A binder for this site on the probable transcription termination protein NusA faced a mixed chemical problem. The surface combined an exposed β-strand, a neighboring helix and a loop, with a few hydrophobic side chains scattered among acidic and basic ones. Covering the greasy spots meant displacing water from nearby charges and backbone groups, which would then need new partners.

Target sequence: MKIRLDTEALKKINLFQTITGSDILDMIDTDDQIFFVVTEGDYGLAVGKDGVKIKKAEKIFKKRIKIIEASKDLETFIKNMIPEVKEIIVKDKKIRIKIDIKDRPRVIGKSGKNIKVMKQLLERMFEINDIKIL

Starting nanobody: EVQLVESGGGLVQAGGFLRLSCELRGSTIEGYTVAWFRQAPGKEREFVAGMKSVQIYREFVKGRFTISRDNAKSTVYLQMSSLKPEDTAIYFCARADRGTRYLSPSDYDYWGRGTQVTVSS

All structures, and all verdicts on whether binding rose, fell or held, came from computation rather than measurement. Residues are numbered sequentially along each chain, not by an antibody scheme.

In the starting model, the binder's CDR2 ran along the target's strand, pairing backbones with Ile88 and Val90, while CDR3 lay against the target's Asp73, Leu74 and Glu75. Each design was made from, and compared with, the best one so far, called the parent.

## Design 1: T33L+G99S

Applied to the starting binder, T33L+G99S was predicted to be detrimental to binding. In the parent, Thr33 of CDR1 grazed the target's Asp73, and Gly99 of CDR3 grazed Lys72 and Asp73. Leucine brought a larger, nonpolar group toward a carboxylate, while serine added a hydroxyl and narrowed the loop's backbone options. The variant had no reliable pose, so neither idea could be checked, and the parent stayed.

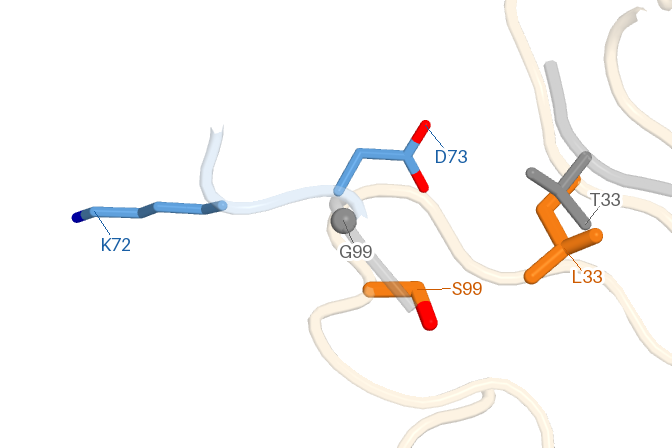
T33L and G99S beside the target's Lys72 and Asp73, with old side chains gray, new ones orange and target residues blue. Here and below, any dashes link polar atoms that lie close in one sampled model; some don't hold up in repeat predictions, and the text doesn't count them.

## Design 2: Y57F+E59Y

Y57F+E59Y seemed strongly unfavorable to predicted binding. Both positions lay in the paired stretch of CDR2, where Tyr57 rested against the target's Glu87 and Glu59 formed salt bridges with the target's Lys91 and Arg96. The mutations removed a hydroxyl from the first position and the negative charge from the second. Leaving those basic residues without their partner was a plausible cost, but no trustworthy complex emerged to show it.

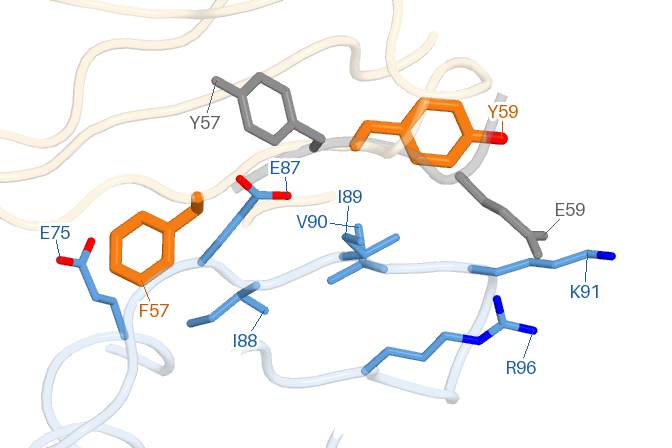
Y57F and E59Y laid onto the parent's pose, near the target's Glu87, Val90, Lys91 and Arg96.

## Design 3: Y57M+G99Y

With Y57M+G99Y, predicted affinity decreased sharply relative to the parent. Methionine replaced the flat ring that had covered the target's Glu87 with a flexible chain, and tyrosine put a large ring where glycine had skimmed the target's Lys72 and Asp73. The binder could not be placed with any certainty. Lost packing in CDR2 and crowding in CDR3 were both possible causes.

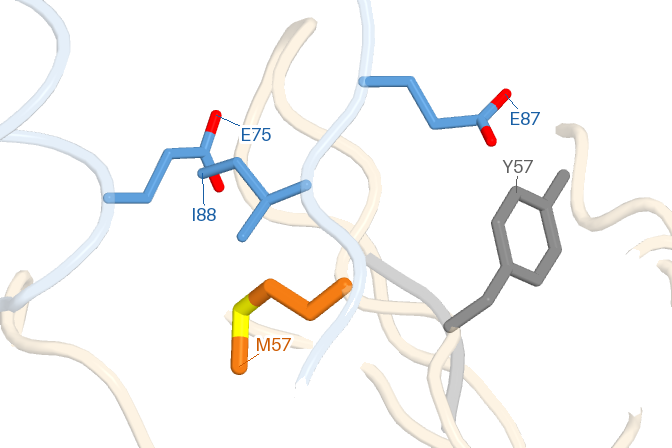
Y57M laid onto the parent's pose, with the target's Glu75, Glu87 and Ile88.

## Design 4: I56A+Y57F

In the calculations, I56A+Y57F appeared to compromise binding severely, and no dependable pose was found. The binder's Ile56 had nestled against the target's Ile88 and Val90, a hydrophobic patch that alanine was probably too short to cover. Every replacement of Tyr57 had now fared badly, suggesting a role for its hydroxyl-bearing ring, although each had come with a second mutation.

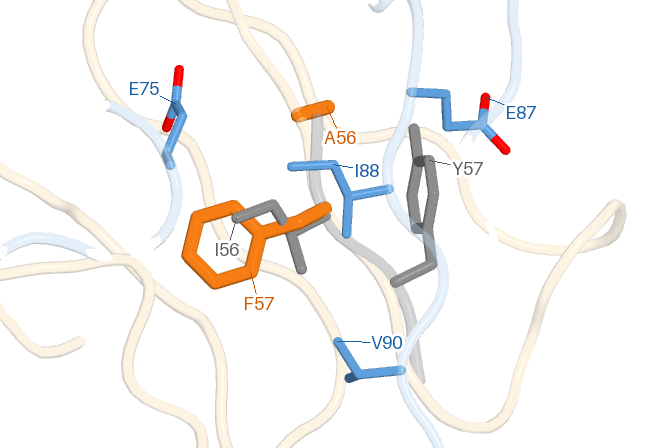
I56A and Y57F laid onto the parent's pose, beside the target's Glu87, Ile88 and Val90.

## Design 5: E30A+G99P

E30A+G99P left predicted affinity higher. Position 30 in CDR1 made no lasting contact as either glutamate or alanine. Pro99, however, settled against the target's Lys72 and Asp73, which glycine had only brushed. Proline offers a compact surface and restricts the backbone, so it may have held CDR3 in a suitable shape in a way serine and tyrosine could not. Its effect was not separated from that of E30A.

Elsewhere, the binder's Glu59 gained packing with the target's Ile89, and the binder's Arg101 hydrogen-bonded to the backbone of the target's Met125. The binder's Lys52 let go of the target's Asp73 and Thr76, and Glu59 lost its salt bridge to Arg96. Both mutations were carried forward in the new parent.

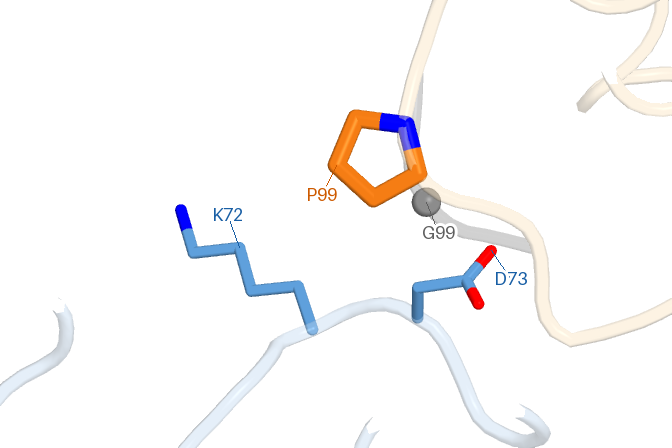
G99P next to the target's Lys72 and Asp73.

## Design 6: T33Y+S53Y

Given T33Y+S53Y, predicted binding dropped steeply. The parent's Ser53, in CDR2, hydrogen-bonded to Glu75 and Lys79 on the target's helix. Tyrosine also has a hydroxyl, but holds it much farther from the backbone, probably too far to serve the same partners. A second ring at position 33 added bulk near the target's Asp73. The modelling settled on no clear arrangement, leaving the responsibility undivided.

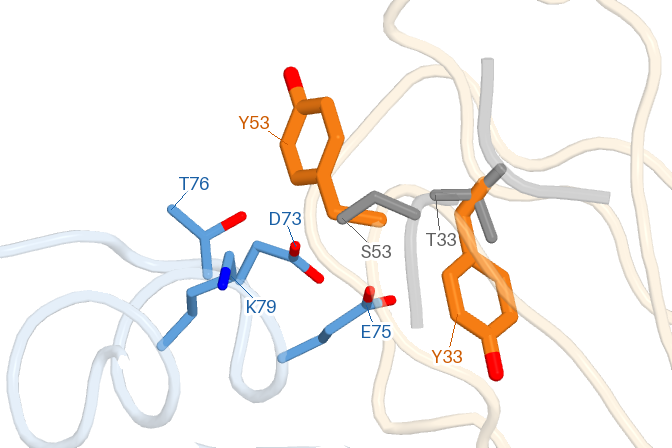
T33Y and S53Y near the target's Asp73, Glu75, Thr76 and Lys79.

## Design 7: K52E+Q55S

Applied to the parent, K52E+Q55S was predicted to be highly detrimental, and it yielded no credible pose. Both CDR2 residues had bonded through backbone groups, Lys52 with the target's Glu75 and Gln55 with the target's Ile88, and such bonds can in principle survive a substitution. The charge reversal was the likelier problem, since it put a carboxylate near the target's acidic Asp73 and Glu75.

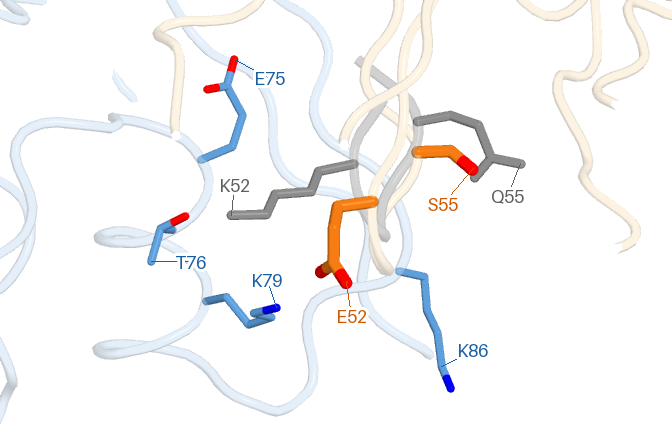
K52E and Q55S with the target's Glu75, Thr76, Lys79 and Lys86.

## Design 8: T33L+Y102R

T33L+Y102R seemed very unfavorable to modelled binding. In CDR3, Tyr102 had leaned on and hydrogen-bonded to the target's Glu75. Arginine kept the packing and formed salt bridges with the target's Asp73 and Glu75. The binder's Lys52 and Glu59 also recovered the polar contacts lost in design 5. On the other side, Leu33 made no steady contact, and the binder's Thr100 lost its backbone hydrogen bond to Asp73.

These contacts did not readily explain so large a decline. Exposed salt bridges often barely repay the cost of shedding water, and every design altering Thr33 had lost ground, but neither mutation was tested alone.

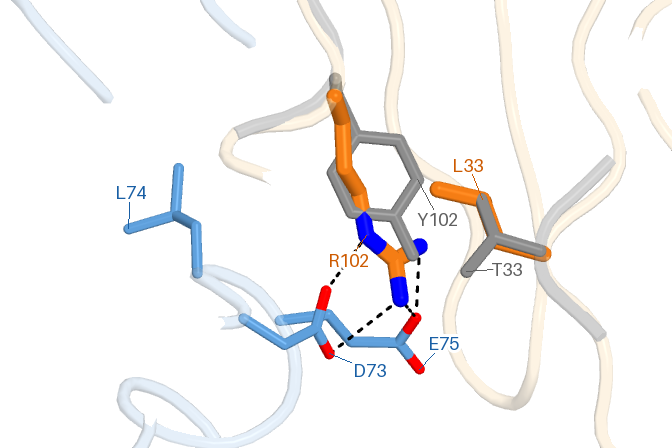
T33L and Y102R beside the target's Asp73, Leu74 and Glu75.

## Design 9: V54H+I56F

For V54H+I56F, computed affinity fell far below the parent's. The binder's Val54 had sat between helix and strand, enclosed by the target's Glu75, Lys79, Val85, Glu87 and Ile88. Histidine was larger and more polar, and probably suited that recess poorly. Phenylalanine added further bulk where Ile56 had met the target's Ile88. Crowding was only an inference, because the variant's position on the target remained unresolved.

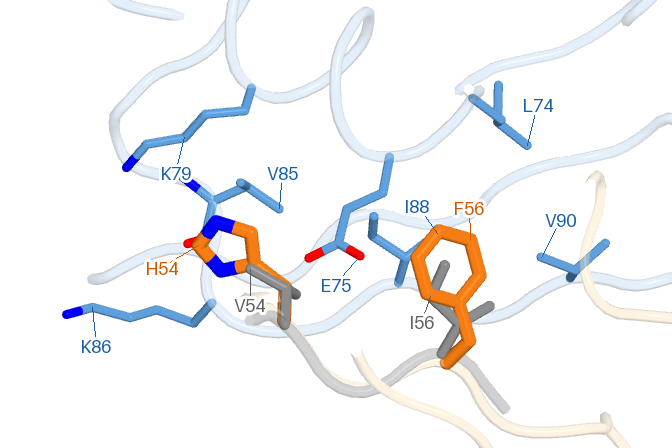
V54H and I56F among the target's Leu74, Glu75, Lys79, Val85, Ile88 and Val90.

## Design 10: Q55I+I56M

According to the calculations, Q55I+I56M appeared to weaken binding greatly. Ile55 kept the backbone pairing with the target's Ile88, and Met56 reached beyond Ile88 to the target's Leu74 and Val90. Meanwhile, the binder's Ser53 lost its hydrogen bond to the target's Lys79, and the binder's Thr100 lost its backbone bond to Asp73. The longer side chain may have nudged the loops out of place, so that wider hydrophobic contact came at the expense of polar fit.

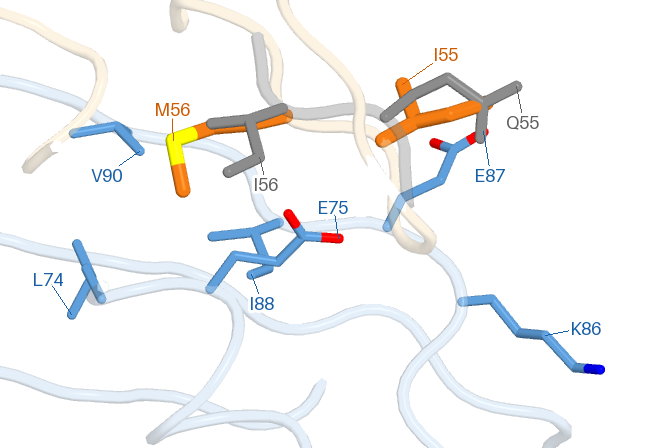
Q55I and I56M with the target's Leu74, Lys86, Glu87, Ile88 and Val90.

## Design 11: R58F+R101Y

R58F+R101Y left predicted affinity much lower. Arg58 in CDR2 had only skirted the target's Val90, whereas Arg101 in CDR3 lay against the target's Phe126 and hydrogen-bonded to the backbone of Met125. The mutations exchanged flexible cations for rigid rings, and tyrosine was unlikely to reproduce that bond. Without a well-defined complex, the cause stayed open.

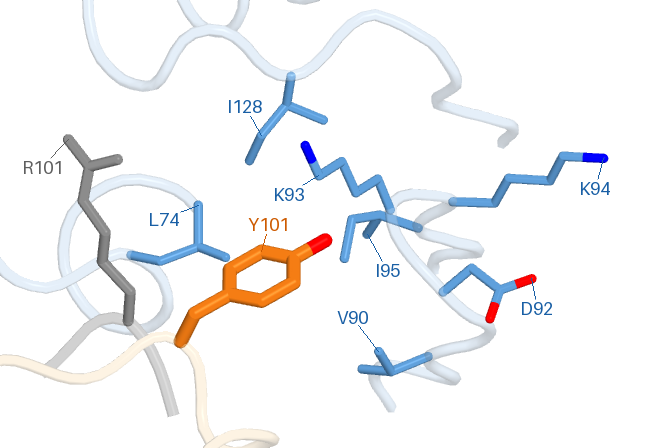
R101Y near the target's Leu74, Val90, Asp92, Ile95 and Ile128.

## Design 12: Y32K+P99K

Given Y32K+P99K, expected binding dropped markedly, and the binder found no reliable placement. Tyr32 in CDR1 had made no steady contact. Lysine at position 99 gave up proline's rigidity and its packing on the target's Lys72 and Asp73, and set a positive charge near Lys72. That made P99K the more natural suspect, consistent with the poor showing of serine and tyrosine there.

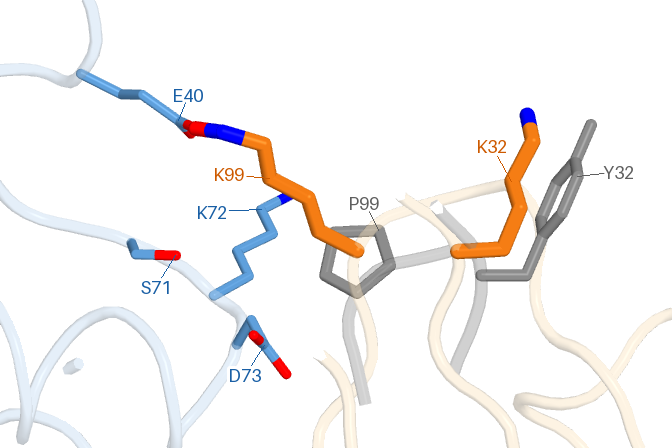
Y32K and P99K near the target's Glu40, Ser71, Lys72 and Asp73.

## Design 13: Q55K+I56V

Applied to the parent, Q55K+I56V was predicted to be about neutral for binding. Lys55 preserved the backbone pairing with the target's Ile88, and Val56 touched both Ile88 and Val90. Valine shares isoleucine's β-branched shape, which alanine, phenylalanine and methionine lack. Likewise, lysine is long and polar like glutamine, unlike serine or isoleucine. These resemblances may explain the tolerance, but the mutations were not carried forward.

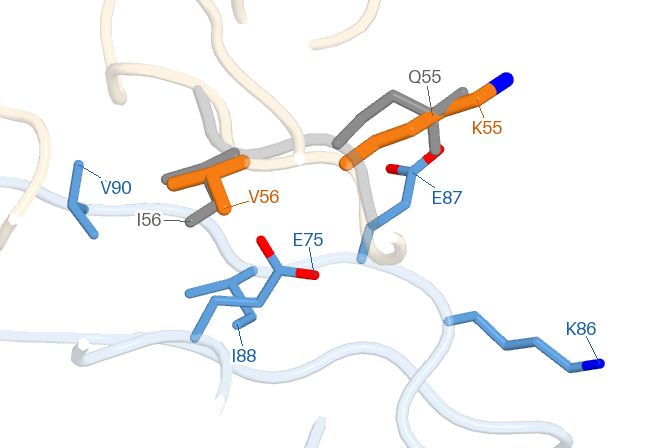
Q55K and I56V along the target's Lys86, Glu87, Ile88 and Val90.

## Design 14: R58G+R98G

R58G+R98G seemed favorable to predicted binding. Gly58 only lightly touched the target's Ile89 and Val90, and position 98 in CDR3 stayed out of steady contact. The gains lay elsewhere: the binder's framework Phe47 and its Ile56 closed onto the target's Val90, and the binder's Leu103 onto the target's Asp92.

Removing bulk may have let the binder sit closer, which phenylalanine at position 58 would not have allowed. Shedding positive charge near a lysine-rich surface could also have helped. The pair was kept, and this design became the parent.

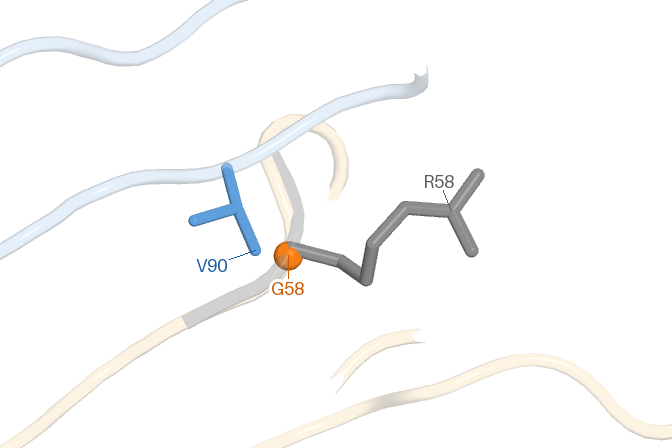
R58G beside the target's Val90.

## Design 15: Y32K+T100I

With Y32K+T100I, computed affinity increased relative to the parent. Lys32 made no persistent contact, and Ile100 retained threonine's backbone hydrogen bonds with the target's Asp73 and Leu74, so the hydroxyl appeared dispensable. The binder's Lys52 regained its salt bridge to Asp73 and its hydrogen bond to Thr76, and the binder's Glu59 again paired with the target's Arg96. In exchange, the binder's Arg101 lost a bond to the backbone of the target's Phe126, and the binder's Tyr102 released Glu75.

The same recovered contacts had appeared in design 8, so they could not explain the gain alone. Both mutations were kept. The tolerance of Y32K here strengthened the case against P99K in design 12.

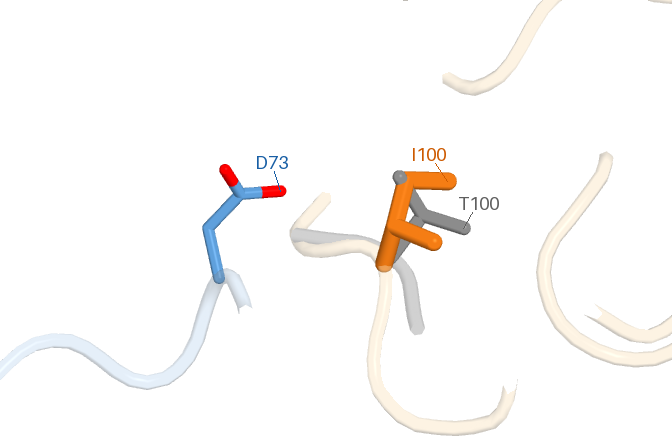
T100I next to the target's Asp73.

## The final design

Design 15 was the best overall, carrying E30A+Y32K+R58G+R98G+G99P+T100I. It was predicted to bind far better than the starting nanobody, with a well-defined modelled interface.

Final sequence: EVQLVESGGGLVQAGGFLRLSCELRGSTIAGKTVAWFRQAPGKEREFVAGMKSVQIYGEFVKGRFTISRDNAKSTVYLQMSSLKPEDTAIYFCARADGPIRYLSPSDYDYWGRGTQVTVSS

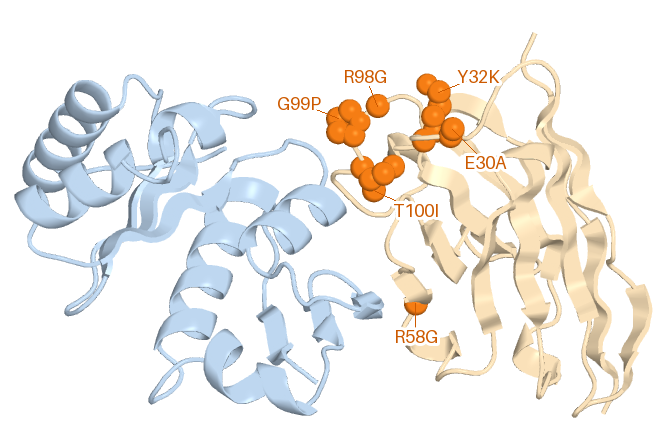
The whole final complex, with the target pale blue, the binder pale orange and side chains that differ from the start shown as orange spheres.

## What this target wanted

The predictions favored a CDR2 that paired with the target's Ile88 and Val90 through the backbones of binder positions 55, 57 and 59. Around that pairing, the favored binder had compact Val54 between helix and strand, isoleucine or valine at 56, a long polar residue at 55, and Tyr57 over the target's Glu87. Its Phe47 and Leu103 helped cover the target's Val90. Polar residues matched the surroundings: the binder's Lys52 met Asp73 and Thr76, its Ser53 met Glu75 and Lys79, and its Glu59 met Lys91 and Arg96.

In CDR3, the predictions favored proline at 99 against the target's Lys72 and Asp73, followed by a β-branched residue whose backbone bonded to Asp73 and Leu74. Glycines at binder positions 58 and 98 were favored together. The predictions disfavored designs with added bulk at binder positions 33, 53, 54 or 56, alanine at 56, an acid at 52, or replacements for Tyr57 or Glu59. Because mutations always came in pairs, these preferences remained inferences, and extra salt bridges or hydrophobic contacts did not by themselves guarantee better predicted binding.